Nanobody design against an Acetobacteraceae antibiotic biosynthesis monooxygenase

The binder covers a largely nonpolar surface where helices meet strands and an adjoining loop. The target is antibiotic biosynthesis monooxygenase from Acetobacteraceae, possibly one domain of it, and the binder is a nanobody. All structures and outcomes here are computed predictions, and none comes from an assay.

Target sequence: MSERTAFVVIAEFVARPERMGDFLVECRADAASSVGLEPGCRSFDAVVPDDAPDHVVLYEVYDSAAAFAAHKATAHYARFAQAVAEMTVGTPVVRSCTRVG

Starting nanobody: QVQLQESGGGTVQPGGSLKLSCSAAPERFDDDWDVGWFRQAPGQEREFVAGIALMMEIPYYADSVKGRFTISRDNAMNAVYLQMNSVKAEDTAVYYCAAGRQVPNIHLADTYNYWGQGTQVTVSS

Predicted complex (target, then binder):
């Protein structure tokens, strides 16, 4: 029996000047709530590239595209989406991925 | 090739409401599209009104419309809407839908690849 292929989302954000600390709080809250409250969220990591300290990259692993859709319907996601609109610049760079390893 | 079509423009009283729609053809909006609404009043520069990044469904608004306008997506109808509530005389303009794949900056007109022809919104008493 093959394991169901994970649905991976990689999202990169650029925080507004002076808002990086606030944005990290929101990223950590979304990560914790997603893993803790969503049965379809397998993992949710937030990282800051060493060479881009105003960037945050989220590596999110879900059971399926439907699980990612369920994630976007949560109250904790609604809070995160507001934080993105308020605290970041530009458009987030977002990719859905198939995990191969 | 994608063509954008706006609809829903017209005349509305101050304090009233209108709903604008943007659709794409022949290609449908999918998750890697970003869609924006811009407006231009006579003698003014085109300005950002609202946008939505479809993958994450994150809405963005100009300060002048926050709390009054709502941008949304309807997957079934393959449309992006701009709900305009509590309209003011200053909202009178031609409203343009703009779209592109993975737009670098949703607030900036120059980063969008496709534009509709515009729909007139007139707020008059």

Numbering runs sequentially along each chain, without an antibody scheme. The binder's CDR2 lies against target Phe13 and Val94 in the strands and Lys72, Tyr77, Ala81, Val84 and Ala85 in the helices. Its CDR3 follows the target loop at Gly90 and Thr91. Substitutions are always in the binder, and each candidate is built from and compared with the reference, the best design so far.

1. Tyr60Phe + Val103Ile + Ile106Thr: the predicted call is far worse. In the reference, CDR2 Tyr60 rests on target Ala85, while the backbones of CDR3 Val103 and Ile106 hydrogen-bond to target Thr91. The candidate has no reliable pose, and no single substitution can be blamed.

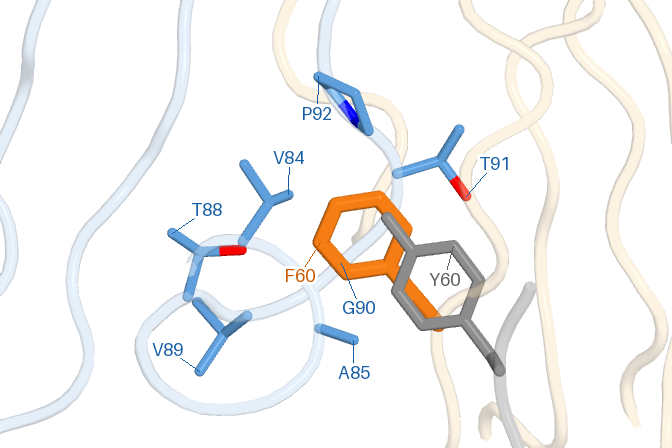
Tyr60Phe near target Ala85, Gly90 and Pro92, with the old side chain gray, the new one orange and target residues blue. Throughout, dashed lines are the polar contacts of just the one model drawn; a bond that most other predictions lack is treated as absent in the text.

2. With Met56Tyr + Ile58Met + Pro104Gln, the binder is predicted to bind far less readily. Met56 normally nestles among target Ala11, Phe13, Tyr77 and Val94, Ile58 covers target Ala81 and Val84, and Pro104 pairs its backbone with that of target Thr91. With both loops altered, no convincing complex emerges.

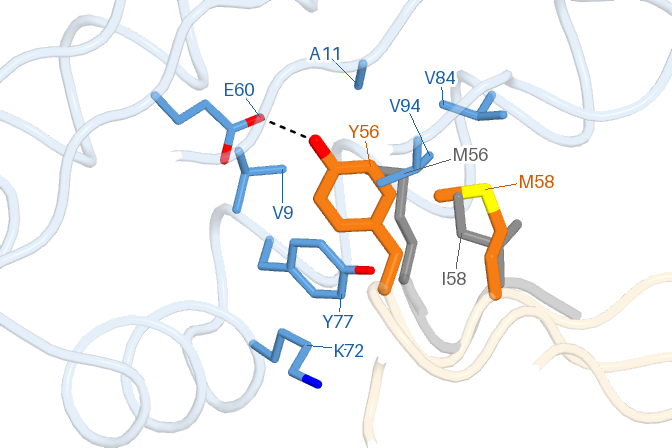
Met56Tyr and Ile58Met near target Ala11, Tyr77, Val84 and Val94.

3. Swapping in His107Arg gives a stronger predicted binder. This CDR3 histidine has no lasting target contact, whereas arginine hydrogen-bonds to the backbone of target Ala85. That bond apparently outweighs the nearby positive charge of target Arg16. The candidate becomes the reference.

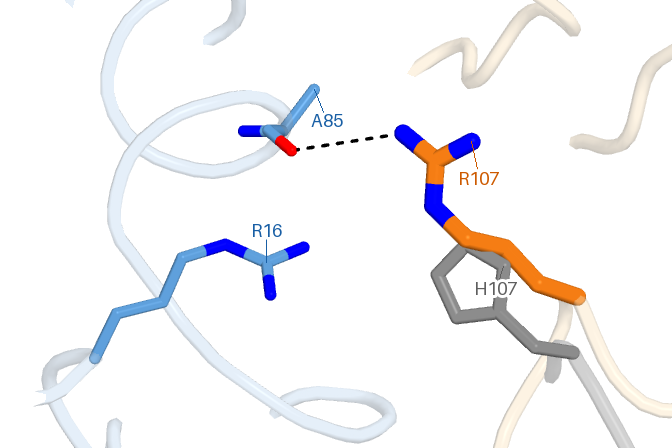
His107Arg with target Arg16 and Ala85.

4. Following Pro59Met + Tyr60His + Pro104Gln, predicted binding is greatly reduced. Pro59 only grazes target Ala81 and Ala85, but Tyr60 packs against Ala85 and Pro104 bonds to target Thr91. The pose becomes uncertain, perhaps partly because removing prolines loosens both loops.

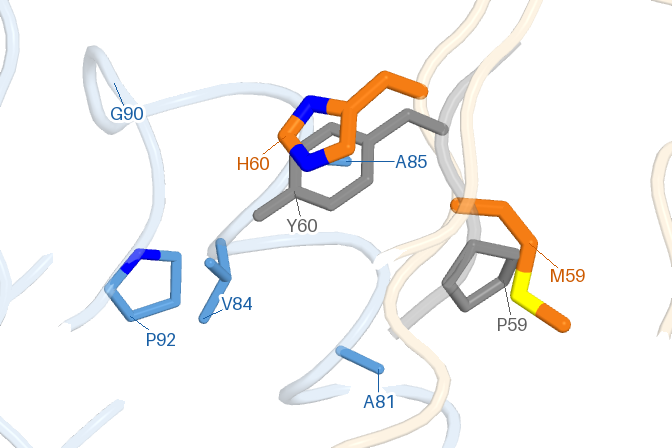
Tyr60His and Pro59Met near target Ala81, Ala85 and Pro92.

5. If Asp34Asn + Val103Ser + Ile106Val is introduced, the expected verdict is severe impairment. CDR1 position 34 loses its faint contact with target Thr91, and position 103 loses its backbone bond there, although Val106 keeps its own. The Arg107 bond to target Ala85, some Pro104 bonding to Thr91 and a salt bridge from binder Glu57 to target Lys72 also go. Side chains can evidently affect bonds made by backbone.

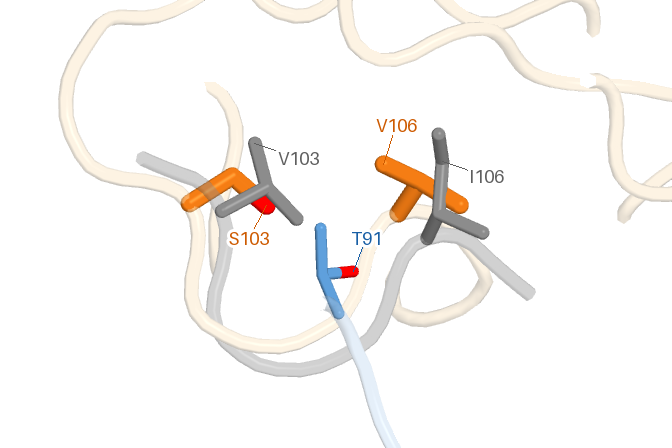
Ile106Val and Val103Ser beside target Thr91.

6. Asp34Tyr + Tyr60Ser + Val103Thr versus the reference: a large predicted advantage to the reference. A bulky ring replaces the aspartate beside target Thr91, the ring on target Ala85 disappears, and position 103 turns polar. No dependable pose remains to separate these effects.

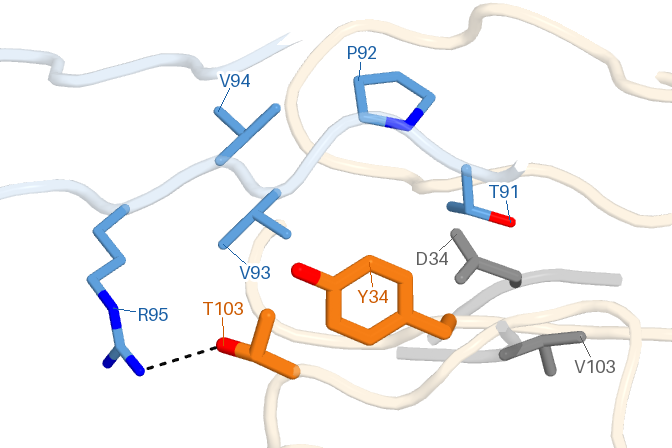
Asp34Tyr and Val103Thr near target Thr91, Pro92 and Val94.

7. Met56Leu: the predicted call is about the same. Leucine keeps the packing on target Phe13 and Val94 and the backbone bond to target Tyr77, while trading packing on Tyr77 for target Pro92. Either aliphatic side chain seems to suit this hydrophobic pocket. The reference keeps methionine.

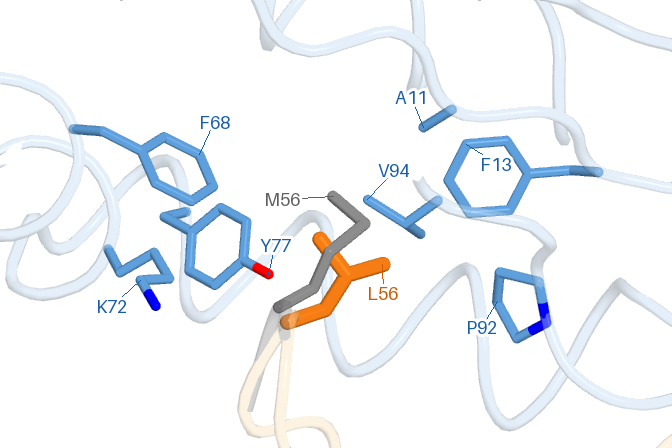
Met56Leu among target Phe13, Tyr77, Pro92 and Val94.

8. With Met55Val + Pro59Phe + Tyr60Trp, the binder is predicted to bind less readily. The shorter Val55 keeps the backbone bond to target Lys72 but no longer packs on target Val94, and the Glu57 salt bridge to Lys72 is lost. Phe59 only brushes target Ala85. Trp60 covers Ala85 and adds target Pro92, apparently without offsetting the losses.

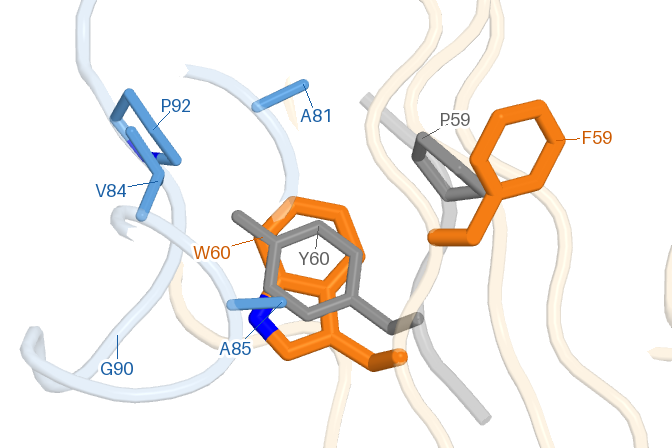
Tyr60Trp and Pro59Phe near target Ala81, Ala85 and Pro92.

9. Swapping in Val103Ile + Asn105Gln + Ile106Pro leaves a much weaker predicted binder. Positions 103, 104 and 106 lose their hydrogen bonds to target Thr91, and Arg107 loses target Ala85. Position 105 leaves target Gly90 and merely skims Val89. Proline lacks an amide hydrogen, which may help break the network. New packing by binder Ala53, Ile58 and Pro106 does not compensate.

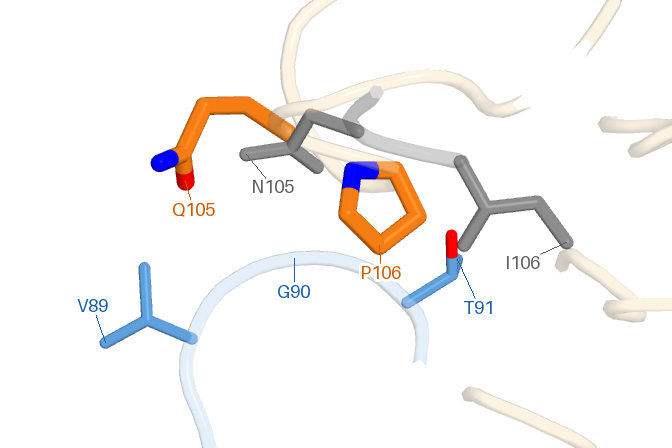
Ile106Pro and Asn105Gln along target Val89, Gly90 and Thr91.

10. Following Tyr60Leu, predicted binding is sharply reduced. This substitution alone removes the ring from target Ala85 and leaves no credible pose. Leucine is nonpolar, so hydrophobicity by itself seems insufficient here.

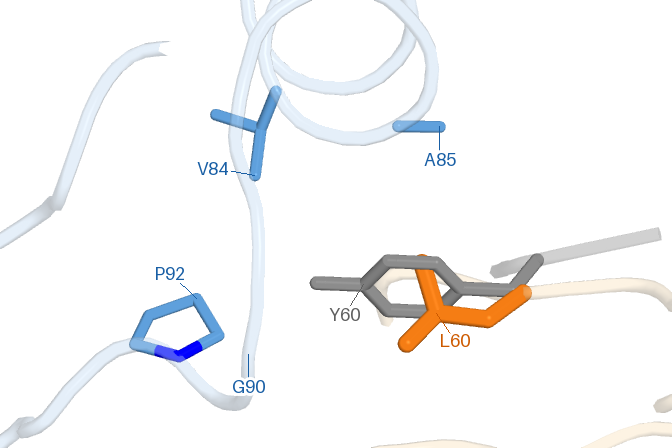
Tyr60Leu near target Val84, Ala85 and Pro92.

11. If Tyr60Lys is introduced, the expected verdict is severe impairment. A flexible, charged chain replaces the ring on nonpolar target Ala85, and the placement again becomes unreliable. Among the replacements so far, only tryptophan has kept a pose, suggesting a need for a large aromatic face, though the phenylalanine and histidine results are confounded by other substitutions.

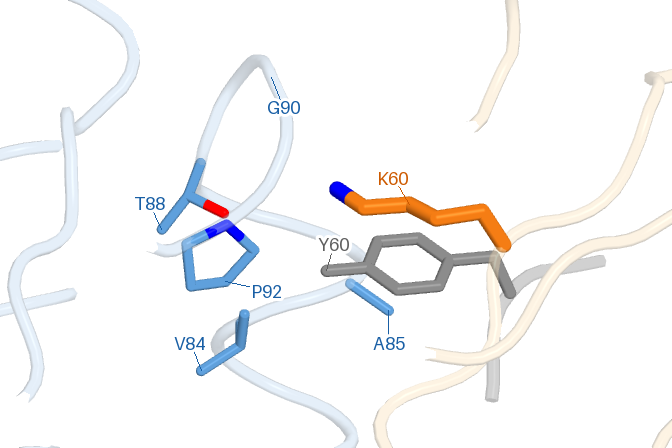
Tyr60Lys near target Ala85, Thr88 and Pro92.

12. Pro104Arg + Asn105Val + Ile106Met versus the reference: the prediction heavily favors the reference. These consecutive residues normally hold target Gly90 and Thr91, largely through backbone bonds. The candidate finds no settled pose, plausibly because such bonds depend on a precise loop shape.

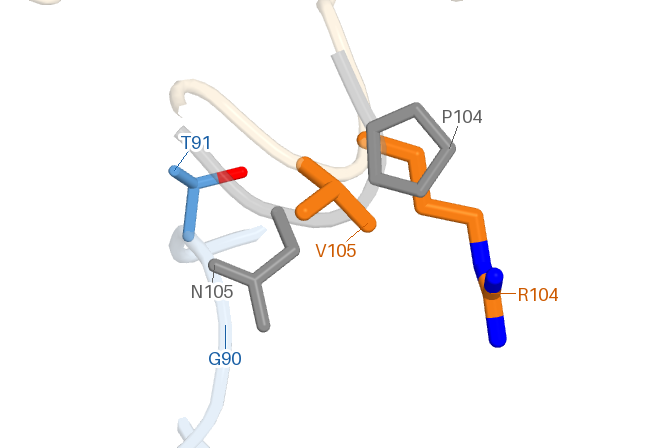
Pro104Arg and Asn105Val beside target Gly90 and Thr91.

13. Met55Phe + Ile58Pro + Arg107Pro: the predicted call is far worse. The substitutions replace side chains that meet target Val94, Ala81, Val84 and Ala85. Proline cannot reproduce arginine's side-chain bond and may distort either loop, but without a trustworthy pose the cause stays open.

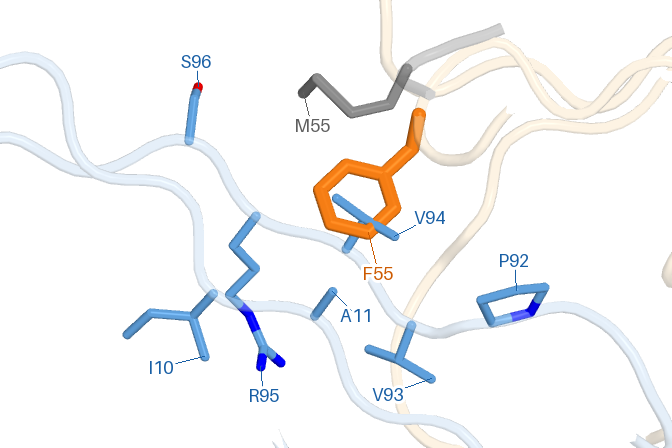
Met55Phe, with the candidate laid onto the earlier design's pose, near target Ala11, Val94 and Arg95.

14. With Met56Leu + Pro59Leu + Asn105Asp, the binder is predicted to bind more readily. Leu56 packs as in candidate 7, Leu59 lightly touches target Ala85, and Asp105 stays on target Gly90. Binder Ile58 now also packs on Ala85. Since Met56Leu alone is neutral, the gain probably involves the other substitutions, though the contacts do not say which. All three enter the new reference.

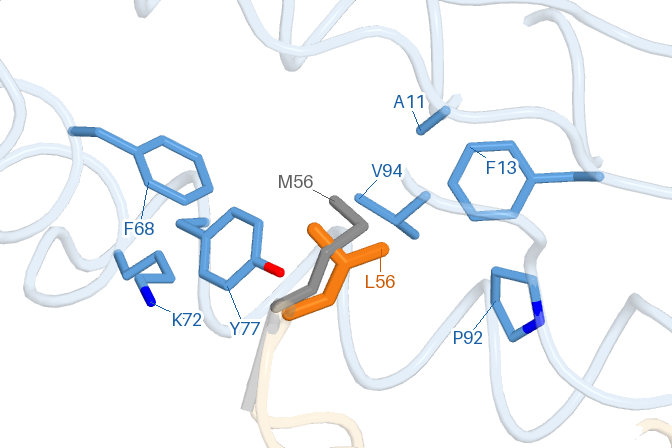
Met56Leu in the pocket of target Phe13, Tyr77, Pro92 and Val94.

15. Swapping in Met55Glu + Asp105Thr + Arg107Leu yields a far weaker predicted binder. Glutamate brings charge to a position that packs on target Val94, threonine alters the residue on target Gly90, and leucine cannot make arginine's bond to target Ala85. Any of these could explain why no clear pose is found.

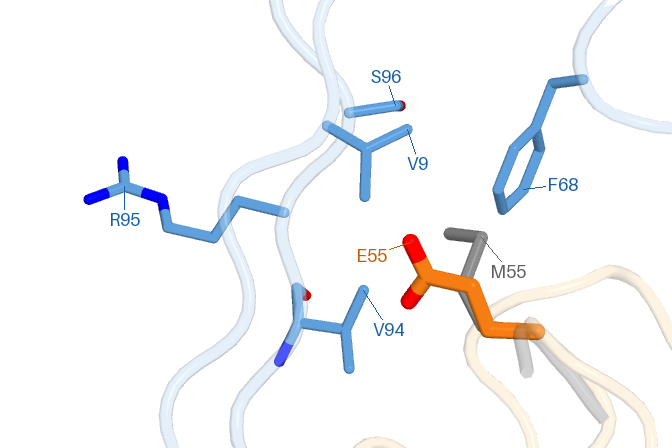
Met55Glu, with the candidate laid onto the earlier design's pose, near target Phe68, Val94 and Arg95.

16. Following Asp31Asn + Leu56Met + Arg107Met, predicted binding is reduced. CDR1 position 31 loses a glancing contact with target Lys72, Met56 refills its pocket, and Ile58 stops packing on target Ala81. Met107 makes no steady contact. Given candidates 3 and 7, losing arginine's bond to target Ala85 is the likeliest cause, although it is not isolated here.

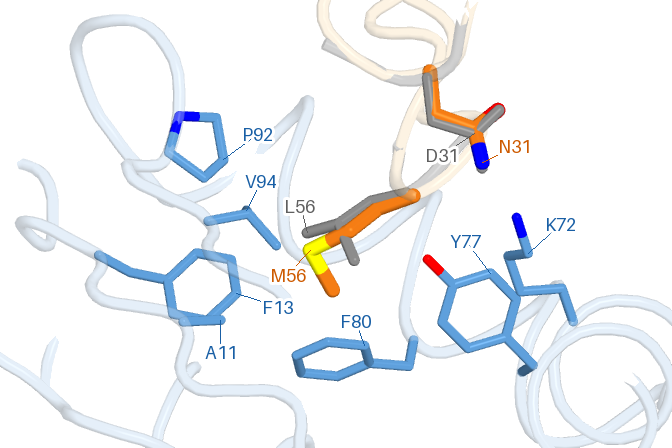
Leu56Met and Asp31Asn near target Phe13, Lys72, Tyr77 and Val94.

17. If Leu54Phe + Gln102Arg + Tyr112Ala is introduced, the expected verdict is improvement. CDR2 position 54 gives up a faint contact with target Lys72, and CDR3 position 112 has no steady target contact before or after. Arg102 bonds to the backbone of target Val94, as glutamine does. Arg107 gains a bond to the backbone of target Thr88, while Pro104 loses some bonding to target Thr91. These shifts do not clearly explain the gain, and all three substitutions carry forward.

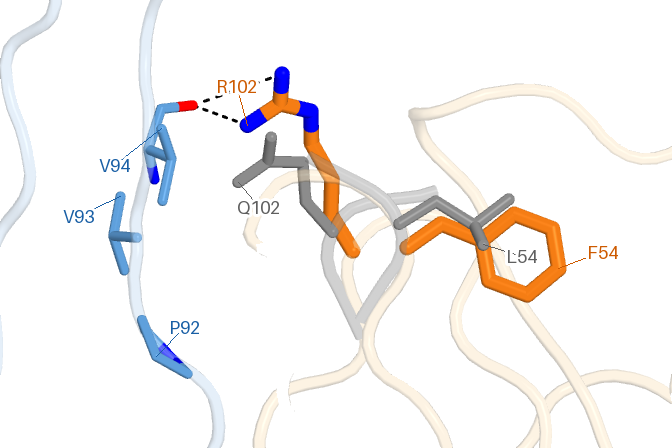
Gln102Arg and Leu54Phe near target Pro92, Val93 and Val94.

18. Leu56Phe versus the reference: a large predicted advantage to the reference. The ring keeps target Phe13 and Val94, leaves Pro92, and adds packing on target Val9, Ala11, Phe68 and Tyr77. Broader contact need not mean better fit: a rigid ring may strain a pocket that accepts leucine or methionine.

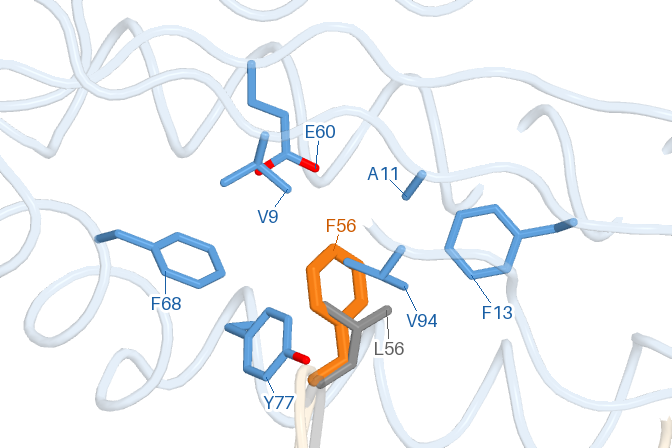
Leu56Phe among target Val9, Ala11, Phe13, Phe68 and Tyr77.

19. Ile58Phe: the predicted call is far worse. Isoleucine covers target Ala81, Val84 and Ala85, whereas phenylalanine leaves Ala85 and reaches target Phe13 and Pro92. Binder Leu56 loses those same residues and meets target Phe68 instead, suggesting that the ring displaces its neighbor.

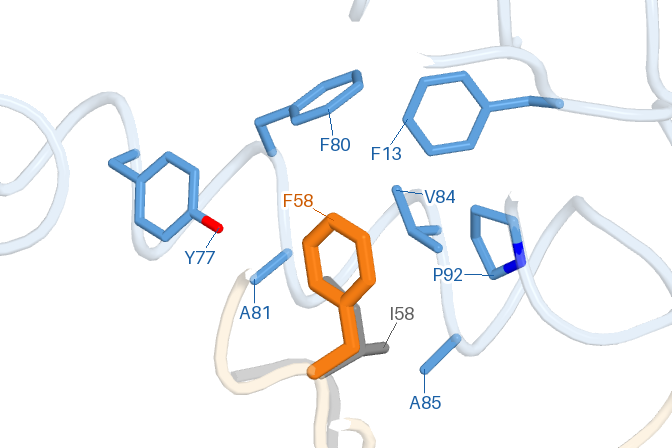
Ile58Phe near target Phe13, Ala81, Val84 and Pro92.

The best design overall is candidate 17, carrying Leu54Phe + Met56Leu + Pro59Leu + Gln102Arg + Asn105Asp + His107Arg + Tyr112Ala. It is predicted to bind far better than the start, and its interface is modelled with confidence.

Final nanobody: QVQLQESGGGTVQPGGSLKLSCSAAPERFDDDWDVGWFRQAPGQEREFVAGIAFMLEILYYADSVKGRFTISRDNAMNAVYLQMNSVKAEDTAVYYCAAGRRVPDIRLADTANYWGQGTQVTVSS

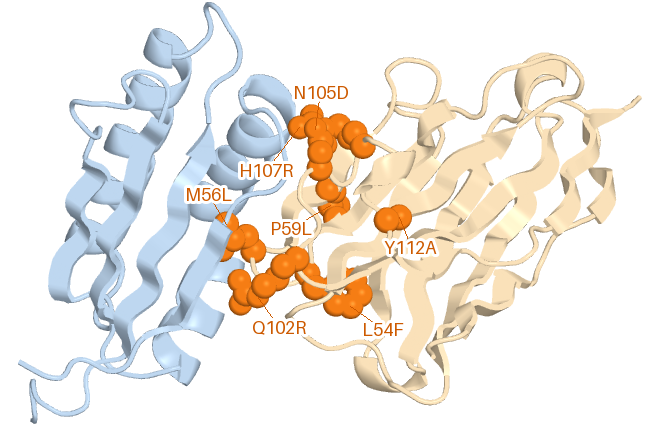
The final complex, with the target pale blue, the binder pale orange and side chains that differ from the start as orange spheres.

Against this target, the predictions favor closely fitted nonpolar side chains in CDR2: Met55 on target Val94, leucine or methionine at 56 against target Phe13 and Val94, Ile58 on the helix at target Ala81, Val84 and Ala85, and Tyr60 on Ala85. They disfavor phenylalanine at 56 or 58 and leucine or lysine at 60.

In CDR3, they favor keeping Val103, Pro104 and Ile106, whose backbones bond to target Thr91. Every candidate altering these fares far worse, though always with several substitutions at once. Around them, the favored polar side chains bond to target backbone: Arg102 to Val94, Asp105 to Gly90, and Arg107 to Ala85, Thr88 and Gly90. Of these, only Arg107 shows its benefit alone. The predictions thus favor preserving the CDR3 backbone bonds, reaching exposed target backbone and avoiding extra bulk in the hydrophobic pocket.